Engineer: How can a minibinder cover exposed aromatic and aliphatic side chains when carboxylates crowd around them? That is the problem at this site on a polymerase nucleotidyl transferase domain-containing protein from a Candidatus Lokiarchaeota archaeon.

Target: MKRRKALTTERKSDVIDYLKEFVEQIKIRLELECVILYGSRARGDYQPHSDIDLMVIGNFDKPFFDRADYIYEKYNWNWGMDVLCYTPEEFEVQFKKGVVSALDSIYEGICIYGESFFKKYRDKLKILKSRGLRKDPPVWILPKSMTLD

Starting binder, 74 residues: MSDDIFKIPVPSDLFTAEELERIAQEAEARYPGAGFRYWEDEDGRQKIIFDRNHPDFDAATEYLKELLYAELAR

Co-folded model of the target and the binder:
């Protein structure tokens, strides 16, 4: 397996272009709803060896910790990858609980695939923020009534 | 750093830090020298990390998954 040589500066557009091609490859076997690049690579504050943080939402039928195996098998890039694989229903639960990875993926993320799903959650997040949800990095601060309702 | 370290992201609503620290310790006892550690990154995301180059990497990965599934079943 040949590795692509890293450029002197890694650019956000290079990562996005690779990931778009990568998504087309994994769609052959995976029924995908949404794929989101998030974390430092999406924000632009990454270090040269920072991992790619990827949220993959799809119709997974395997147990949680076994879902990424196929994704890692097809991944062929010089950067490490952290991937969370959720069904749409699981992602909804994570988002409603205010789990940091779910909120971050929608807040700072770049949609690689599944723009209508992504926009739905961007709209939901906008409403929550208008009601007082805010990020105080690295945590999200939820108004008491929002979480307990 | 990422070339030598494998990271398994762990949902924060399913495990406490204490549980993940115990799981990492148990994995390290079974695969000494793998360097299993609980890690919370600067974005507040929980992971278990260990040496990607460990000679028994595949078996160690499957053992870690077994421990994680066993904890969820409790």
């Amino acid at each position: 397996m040949k590795r692509r040589k890293a450029l002197t500066t890694e650019r956000k557009s290079d990562v996005i272009d690779y990931l778009k091609e990568f998504v087309e490859q994994i769609k052959i076997r995976l029924e995908l709803e949404c794929v989101i690049l998030y974390g430092s690579r999406a924000r632009g504050d990454y270090q040269p060896h920072s991992d790619i943080d990827l949220m993959v939402i799809g119709n997974f039928d395997k147990p949680f910790f076994d879902r990424a195996d196929y994704i890692y098998e097809k991944y062929n890039w010089n950067w490490g990858m952290d991937v969370l694989c959720y069904t749409p229903e699981e992602f909804e639960v994570q988002f409603k609980k205010g789990v940091v990875s779910a909120l971050d993926s929608i807040y700072e993320g770049i949609c690689i695939y599944g723009e209508s799903f992504f926009k739905k959650y961007r709209d939901k997040l906008k409403i929550l923020k208008s009601r007082g949800l805010r990020k105080d990095p690295p945590v999200w601060i939820l108004p008491k009534s929002m979480t307990l309702d | 750093m990422s070339d030598d370290i494998f990271k398994i992201p762990v949902p924060s609503d399913l495990f406490t830090a204490e549980e993940l620290e115990r799981i990492a310790q148990e994995a390290e006892a079974r695969y000494p020298g793998a360097g299993f550690r609980y890690w919370e990154d600067e974005d507040g995301r929980q992971k278990i990390i260990f040496d990607r180059n460990h000679p028994d990497f595949d078996a160690a990965t499957e053992y870690l998954k077994e421990l994680l599934y066993a904890e969820l079943a409790r």

Analyst: Every structure and binding outcome here is computed, not measured.

Engineer: What happens with Lys7 to Tyr and Pro9 to Tyr, in the binder's first strand?

Analyst: Predicted binding is far weaker. Originally, Lys7 forms a salt bridge with target Asp51, and Pro9 rests on target Asp82 and Leu84. The mutant has no reliable placement, so its contacts cannot explain the loss.

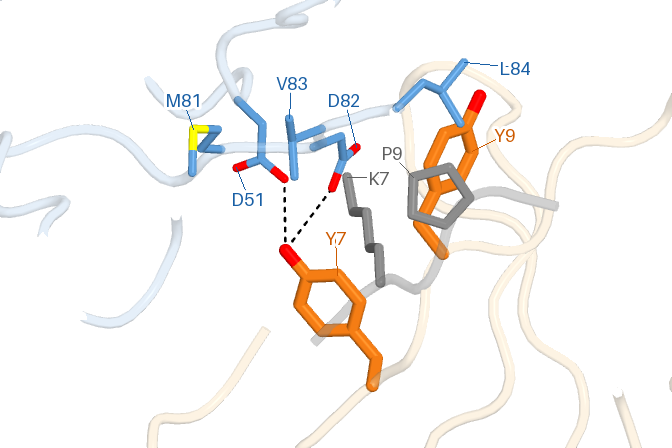
Lys7 to Tyr and Pro9 to Tyr near target Asp51, Asp82 and Leu84, with old side chains gray, new ones orange and target residues blue. Only one of the repeated predictions is pictured each time, with dashes for its possible hydrogen bonds; some don't hold up in repeat predictions, and the text doesn't count them.

Engineer: And Glu42 to Arg in a loop, with Tyr69 to Trp in the second helix?

Analyst: That is inferior by the score. Arg42 pairs with target Asp45 but approaches the like-charged target Arg43. Trp69 still touches target Phe65, yet loses the tyrosine's hydrogen bonds to that residue's backbone and to target Asp66, which may matter.

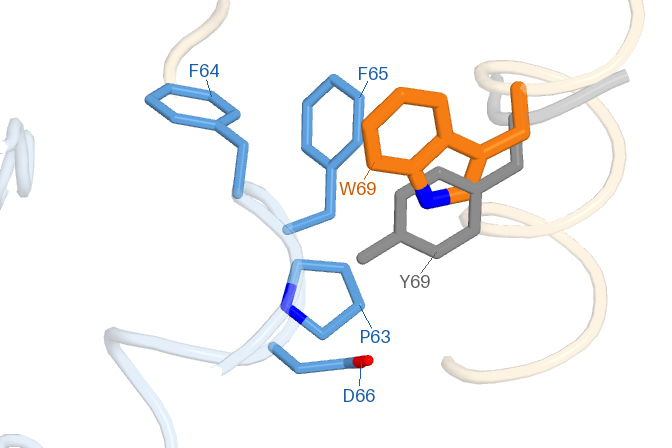
Tyr69 to Trp beside target Pro63, Phe64, Phe65 and Asp66.

Engineer: What about Glu42 to Lys, with Lys47 to Leu in the third strand?

Analyst: A predicted loss. Lys42 brings positive charge near target Arg43, while Leu47 gives up a salt bridge and only grazes target Asp82. Either could be responsible.

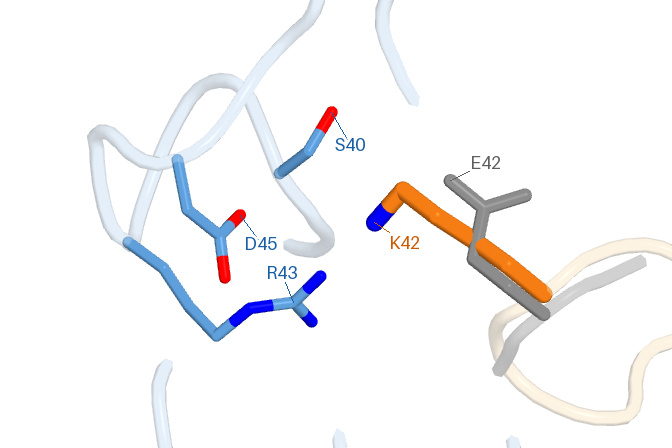
Glu42 to Lys near target Ser40, Arg43 and Asp45.

Engineer: How do Pro9 to Ala and the helical substitution Leu68 to Met fare?

Analyst: They are predicted to be damaging. Ala9 keeps target Leu84 but loses target Asp82, while Met68 meets target Phe65 as leucine does. Alanine may cover less surface and restrain the backbone less than proline.

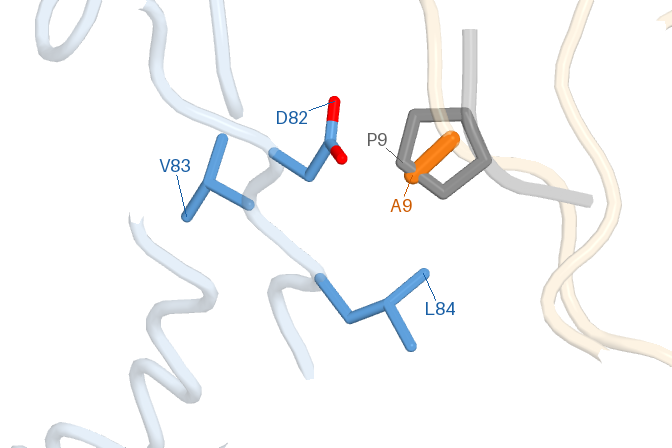
Pro9 to Ala beside target Asp82, Val83 and Leu84.

Engineer: Then Pro9 to Met with Leu68 to Glu?

Analyst: The predicted loss is large. Met9 retains proline's partners, but Glu68 sets a carboxylate against target Phe65, and binder Ile8 loses touch with that ring. Burying charge there is plausibly costly.

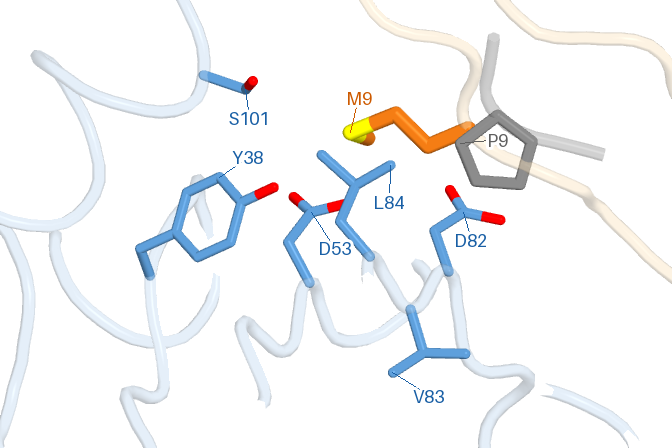
Pro9 to Met near target Tyr38, Asp82 and Leu84.

Engineer: Suppose Leu68 to Glu accompanies Tyr69 to Trp.

Analyst: This mutant is far inferior by the score, and its position on the target is uncertain. It replaces both a greasy contact with target Phe65 and a hydrogen-bonding phenol, but their separate costs are unknown.

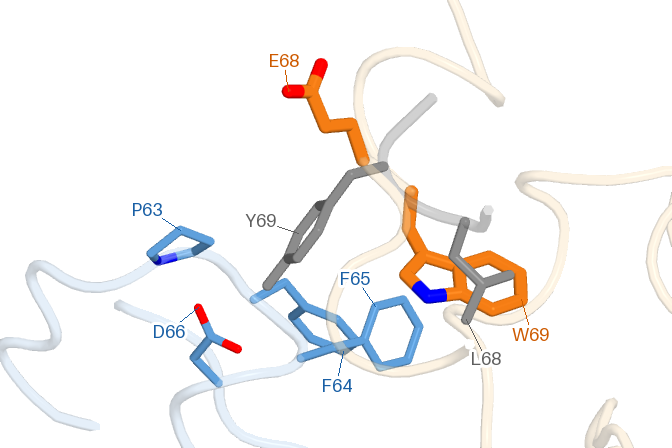
Leu68 to Glu and Tyr69 to Trp near target Phe64, Phe65 and Asp66.

Engineer: What of Pro9 to Asn with Leu68 to Met?

Analyst: Predicted binding is weaker. Asn9 hydrogen-bonds to the backbone of target Val83 but loses target Asp82, and Met68 stays against target Phe65. An added hydrogen bond does not guarantee a gain.

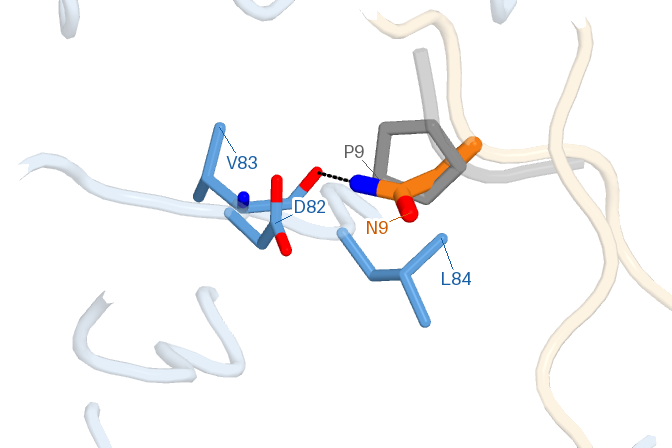
Pro9 to Asn beside target Asp82, Val83 and Leu84.

Engineer: How about Asp13 to Asn in a loop, with Arg45 to Tyr in the third strand?

Analyst: A predicted gain, making this the running best. Asn13 surrenders a salt bridge to target Lys97 but keeps the hydrogen bond to target Gln94. Arg45 bridges target Asp53, Asp104 and Glu108, though close to target Arg43. Tyr45 instead nestles among target Tyr38, Asp53, Val100 and Ser101, hydrogen-bonding to Asp104. A neutral ring with a polar tip may suit this mixed pocket better.

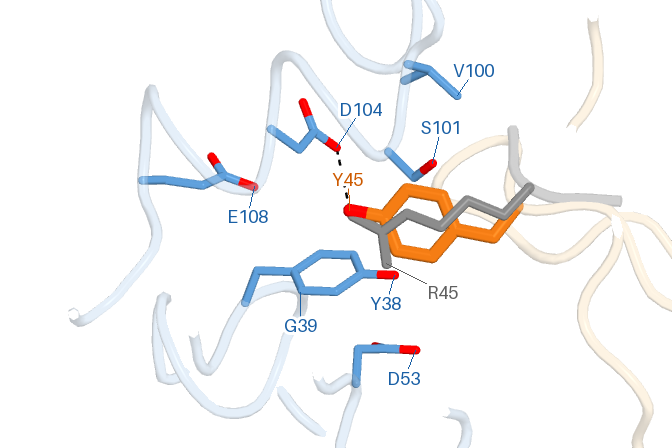
Arg45 to Tyr among target Tyr38, Asp53, Val100, Ser101 and Asp104.

Engineer: On that background, what do Lys7 to Pro and the loop substitution Leu14 to Met do?

Analyst: They are predicted to be advantageous, and both carry forward. Pro7 stays against target Asp82 without lysine's bridge to target Asp51. Met14 reaches target Phe64 and Phe65, where leucine has no steady contact. Extra aromatic coverage may outweigh losing that bridge and binder Asn13's hydrogen bond to target Gln94.

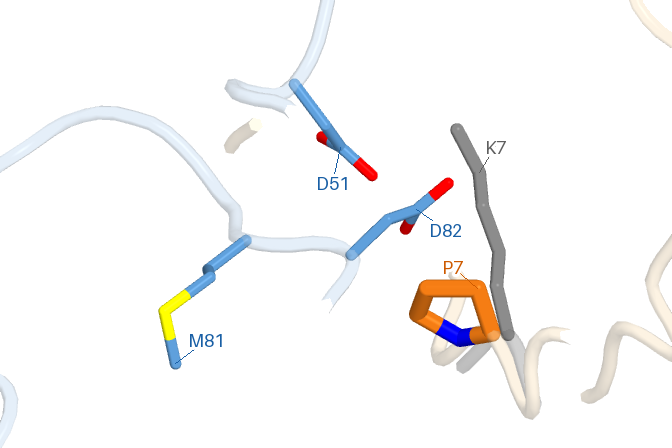
Lys7 to Pro beside target Asp51, Met81 and Asp82.

Engineer: And Pro7 to Leu with Asn13 to Ser?

Analyst: Predicted binding is much weaker than for the running best. Leu7 still touches target Asp82, while Ser13 trades contact with target Val99 for a hydrogen bond to target Gln94. Those modest changes do not readily explain so large a loss.

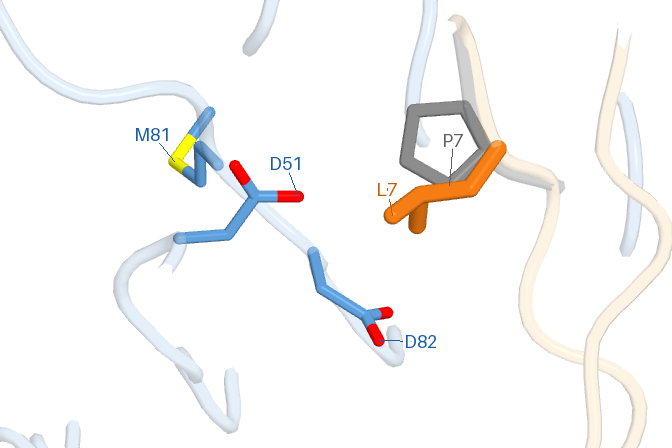
Pro7 to Leu beside target Asp51, Met81 and Asp82.

Engineer: What follows from Tyr45 to Arg, with Asn53 to His in a binder loop?

Analyst: The mutant is inferior by the score. Arg45 recovers its salt bridges but abandons target Val100 and Ser101 and again approaches target Arg43. Binder position 53 has no steady contact either way, so losing the tyrosine is the likelier cause.

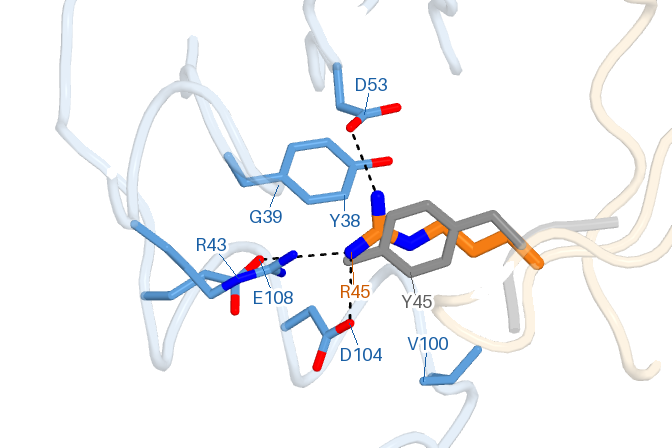
Tyr45 to Arg among target Tyr38, Arg43, Asp53, Asp104 and Glu108.

Engineer: Consider Phe6 to Leu in the first strand, with Asn13 to Lys.

Analyst: That is predicted to be severely damaging, with no dependable binding arrangement. In the running best, Phe6 lies against target Tyr72 and Asn13 against target Val99. Losing an aromatic pairing, or adding positive charge near target Lys97, might contribute.

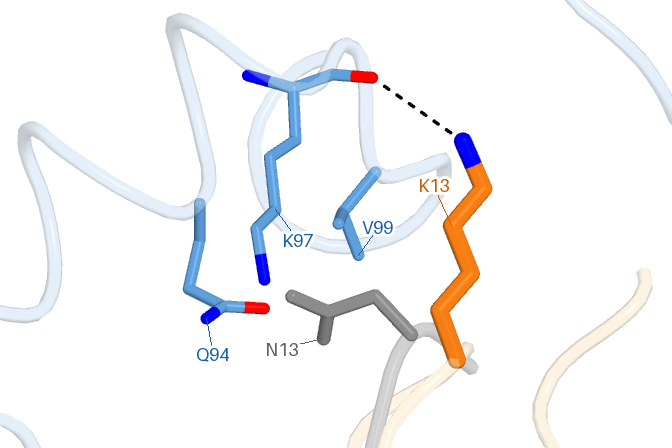
Asn13 to Lys near target Gln94, Lys97 and Val99.

Engineer: How does Pro9 to Glu do with Lys47 to Tyr?

Analyst: It brings a large predicted loss. Glu9 hydrogen-bonds to target Tyr38 but puts negative charge near target Asp53. Tyr47 replaces the salt bridge to target Asp82 with a neutral hydrogen bond. Both plausibly worsen the charge match.

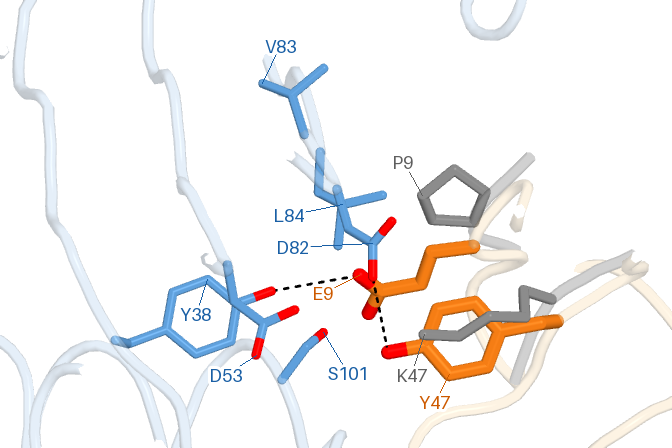
Pro9 to Glu and Lys47 to Tyr near target Tyr38, Asp53, Asp82 and Leu84.

Engineer: What about Asp3 to Pro and Phe15 to Leu, both in loops?

Analyst: This mutant is superior by the score and becomes the running best. Binder position 3 has no steady contact before or after. Leu15 gives up phenylalanine's contact with target Phe65, while binder Leu72 now meets that ring. Repacking may help, but the contacts leave the cause unclear.

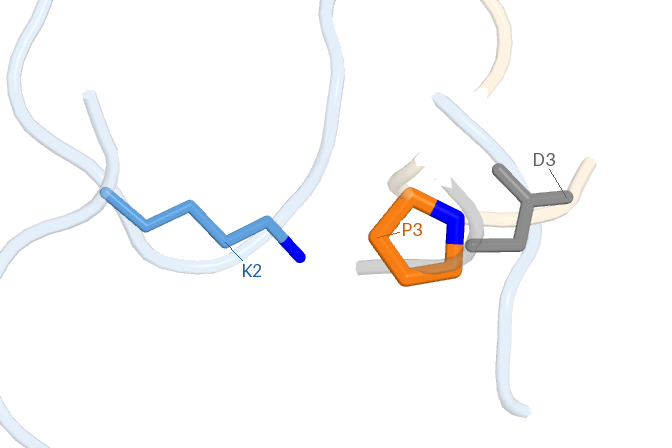
Asp3 to Pro near target Lys2.

Engineer: And Asp43 to Glu in a loop, with Tyr45 to Lys?

Analyst: Predicted binding is far weaker. Glu43 keeps the salt bridge to target Arg43 but extends toward the acidic target Asp104 and Glu108. Lys45 offers only a bridge to target Asp53 in place of tyrosine's broad fit. Repulsion and lost packing may both count.

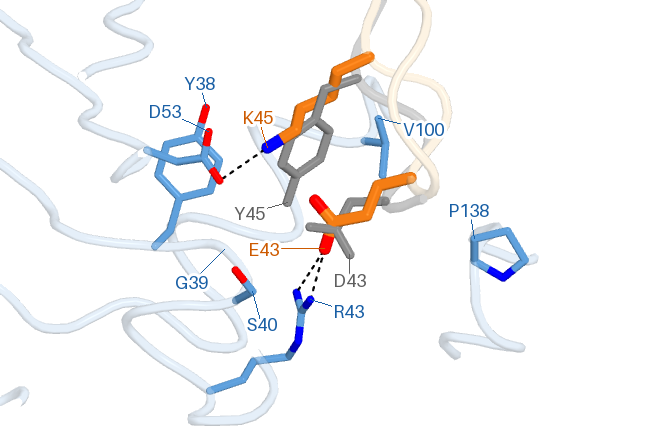
Asp43 to Glu and Tyr45 to Lys near target Tyr38, Arg43, Asp53 and Val100.

Engineer: What happens with Gly44 to Val and Lys47 to Asp, in the third strand?

Analyst: They are predicted to be very damaging. Val44 presses against target Val100 and Pro138, which glycine merely brushes, but Asp47 turns attraction to target Asp82 into repulsion. The charge reversal is a likely culprit, though valine could also strain the backbone.

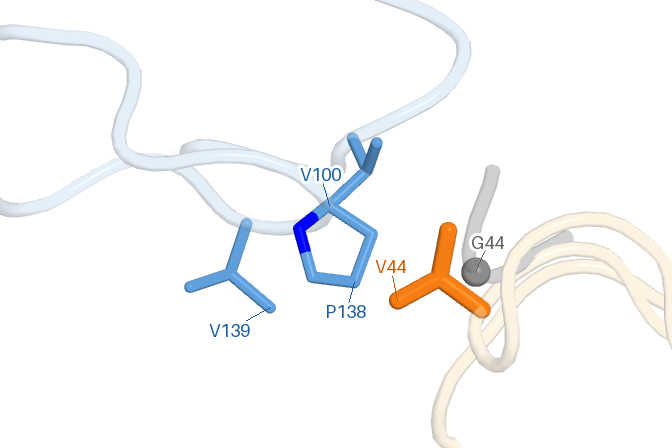
Gly44 to Val beside target Val100, Pro138 and Val139.

Engineer: Which design comes out best overall?

Analyst: The one carrying Asp3 to Pro, Lys7 to Pro, Asp13 to Asn, Leu14 to Met, Phe15 to Leu and Arg45 to Tyr. It is far superior to the start by the score, with a confidently predicted interface.

Final binder: MSPDIFPIPVPSNMLTAEELERIAQEAEARYPGAGFRYWEDEDGYQKIIFDRNHPDFDAATEYLKELLYAELAR

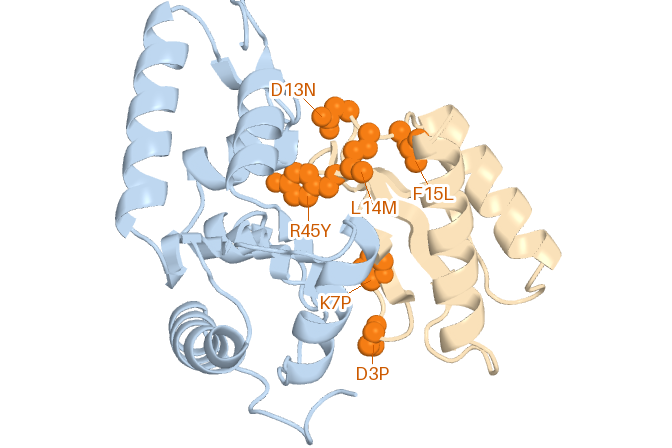
The final complex, with the target pale blue, the binder pale orange and side chains that differ from the start as orange spheres.

Engineer: So what does this target want from a binder?

Analyst: The predictions favor nonpolar cover for target Phe64 and Phe65, supplied by binder Ile8, Val10, Pro11, Met14, Leu68 and Leu72, with binder Tyr69 adding hydrogen bonds alongside. They favor binder Phe6 against target Tyr72, prolines at binder positions 7 and 9 over target Asp82 and Leu84, and neutral Asn13 by target Val99. Binder position 45 does best with tyrosine's ring and hydroxyl, while binder Lys47 supplies the positive charge facing target Asp82.

They disfavor acids at binder positions 9, 47 and 68, positive charge at 42, and trading Tyr45's packing for salt bridges. Because substitutions come in pairs, each of these preferences remains an inference.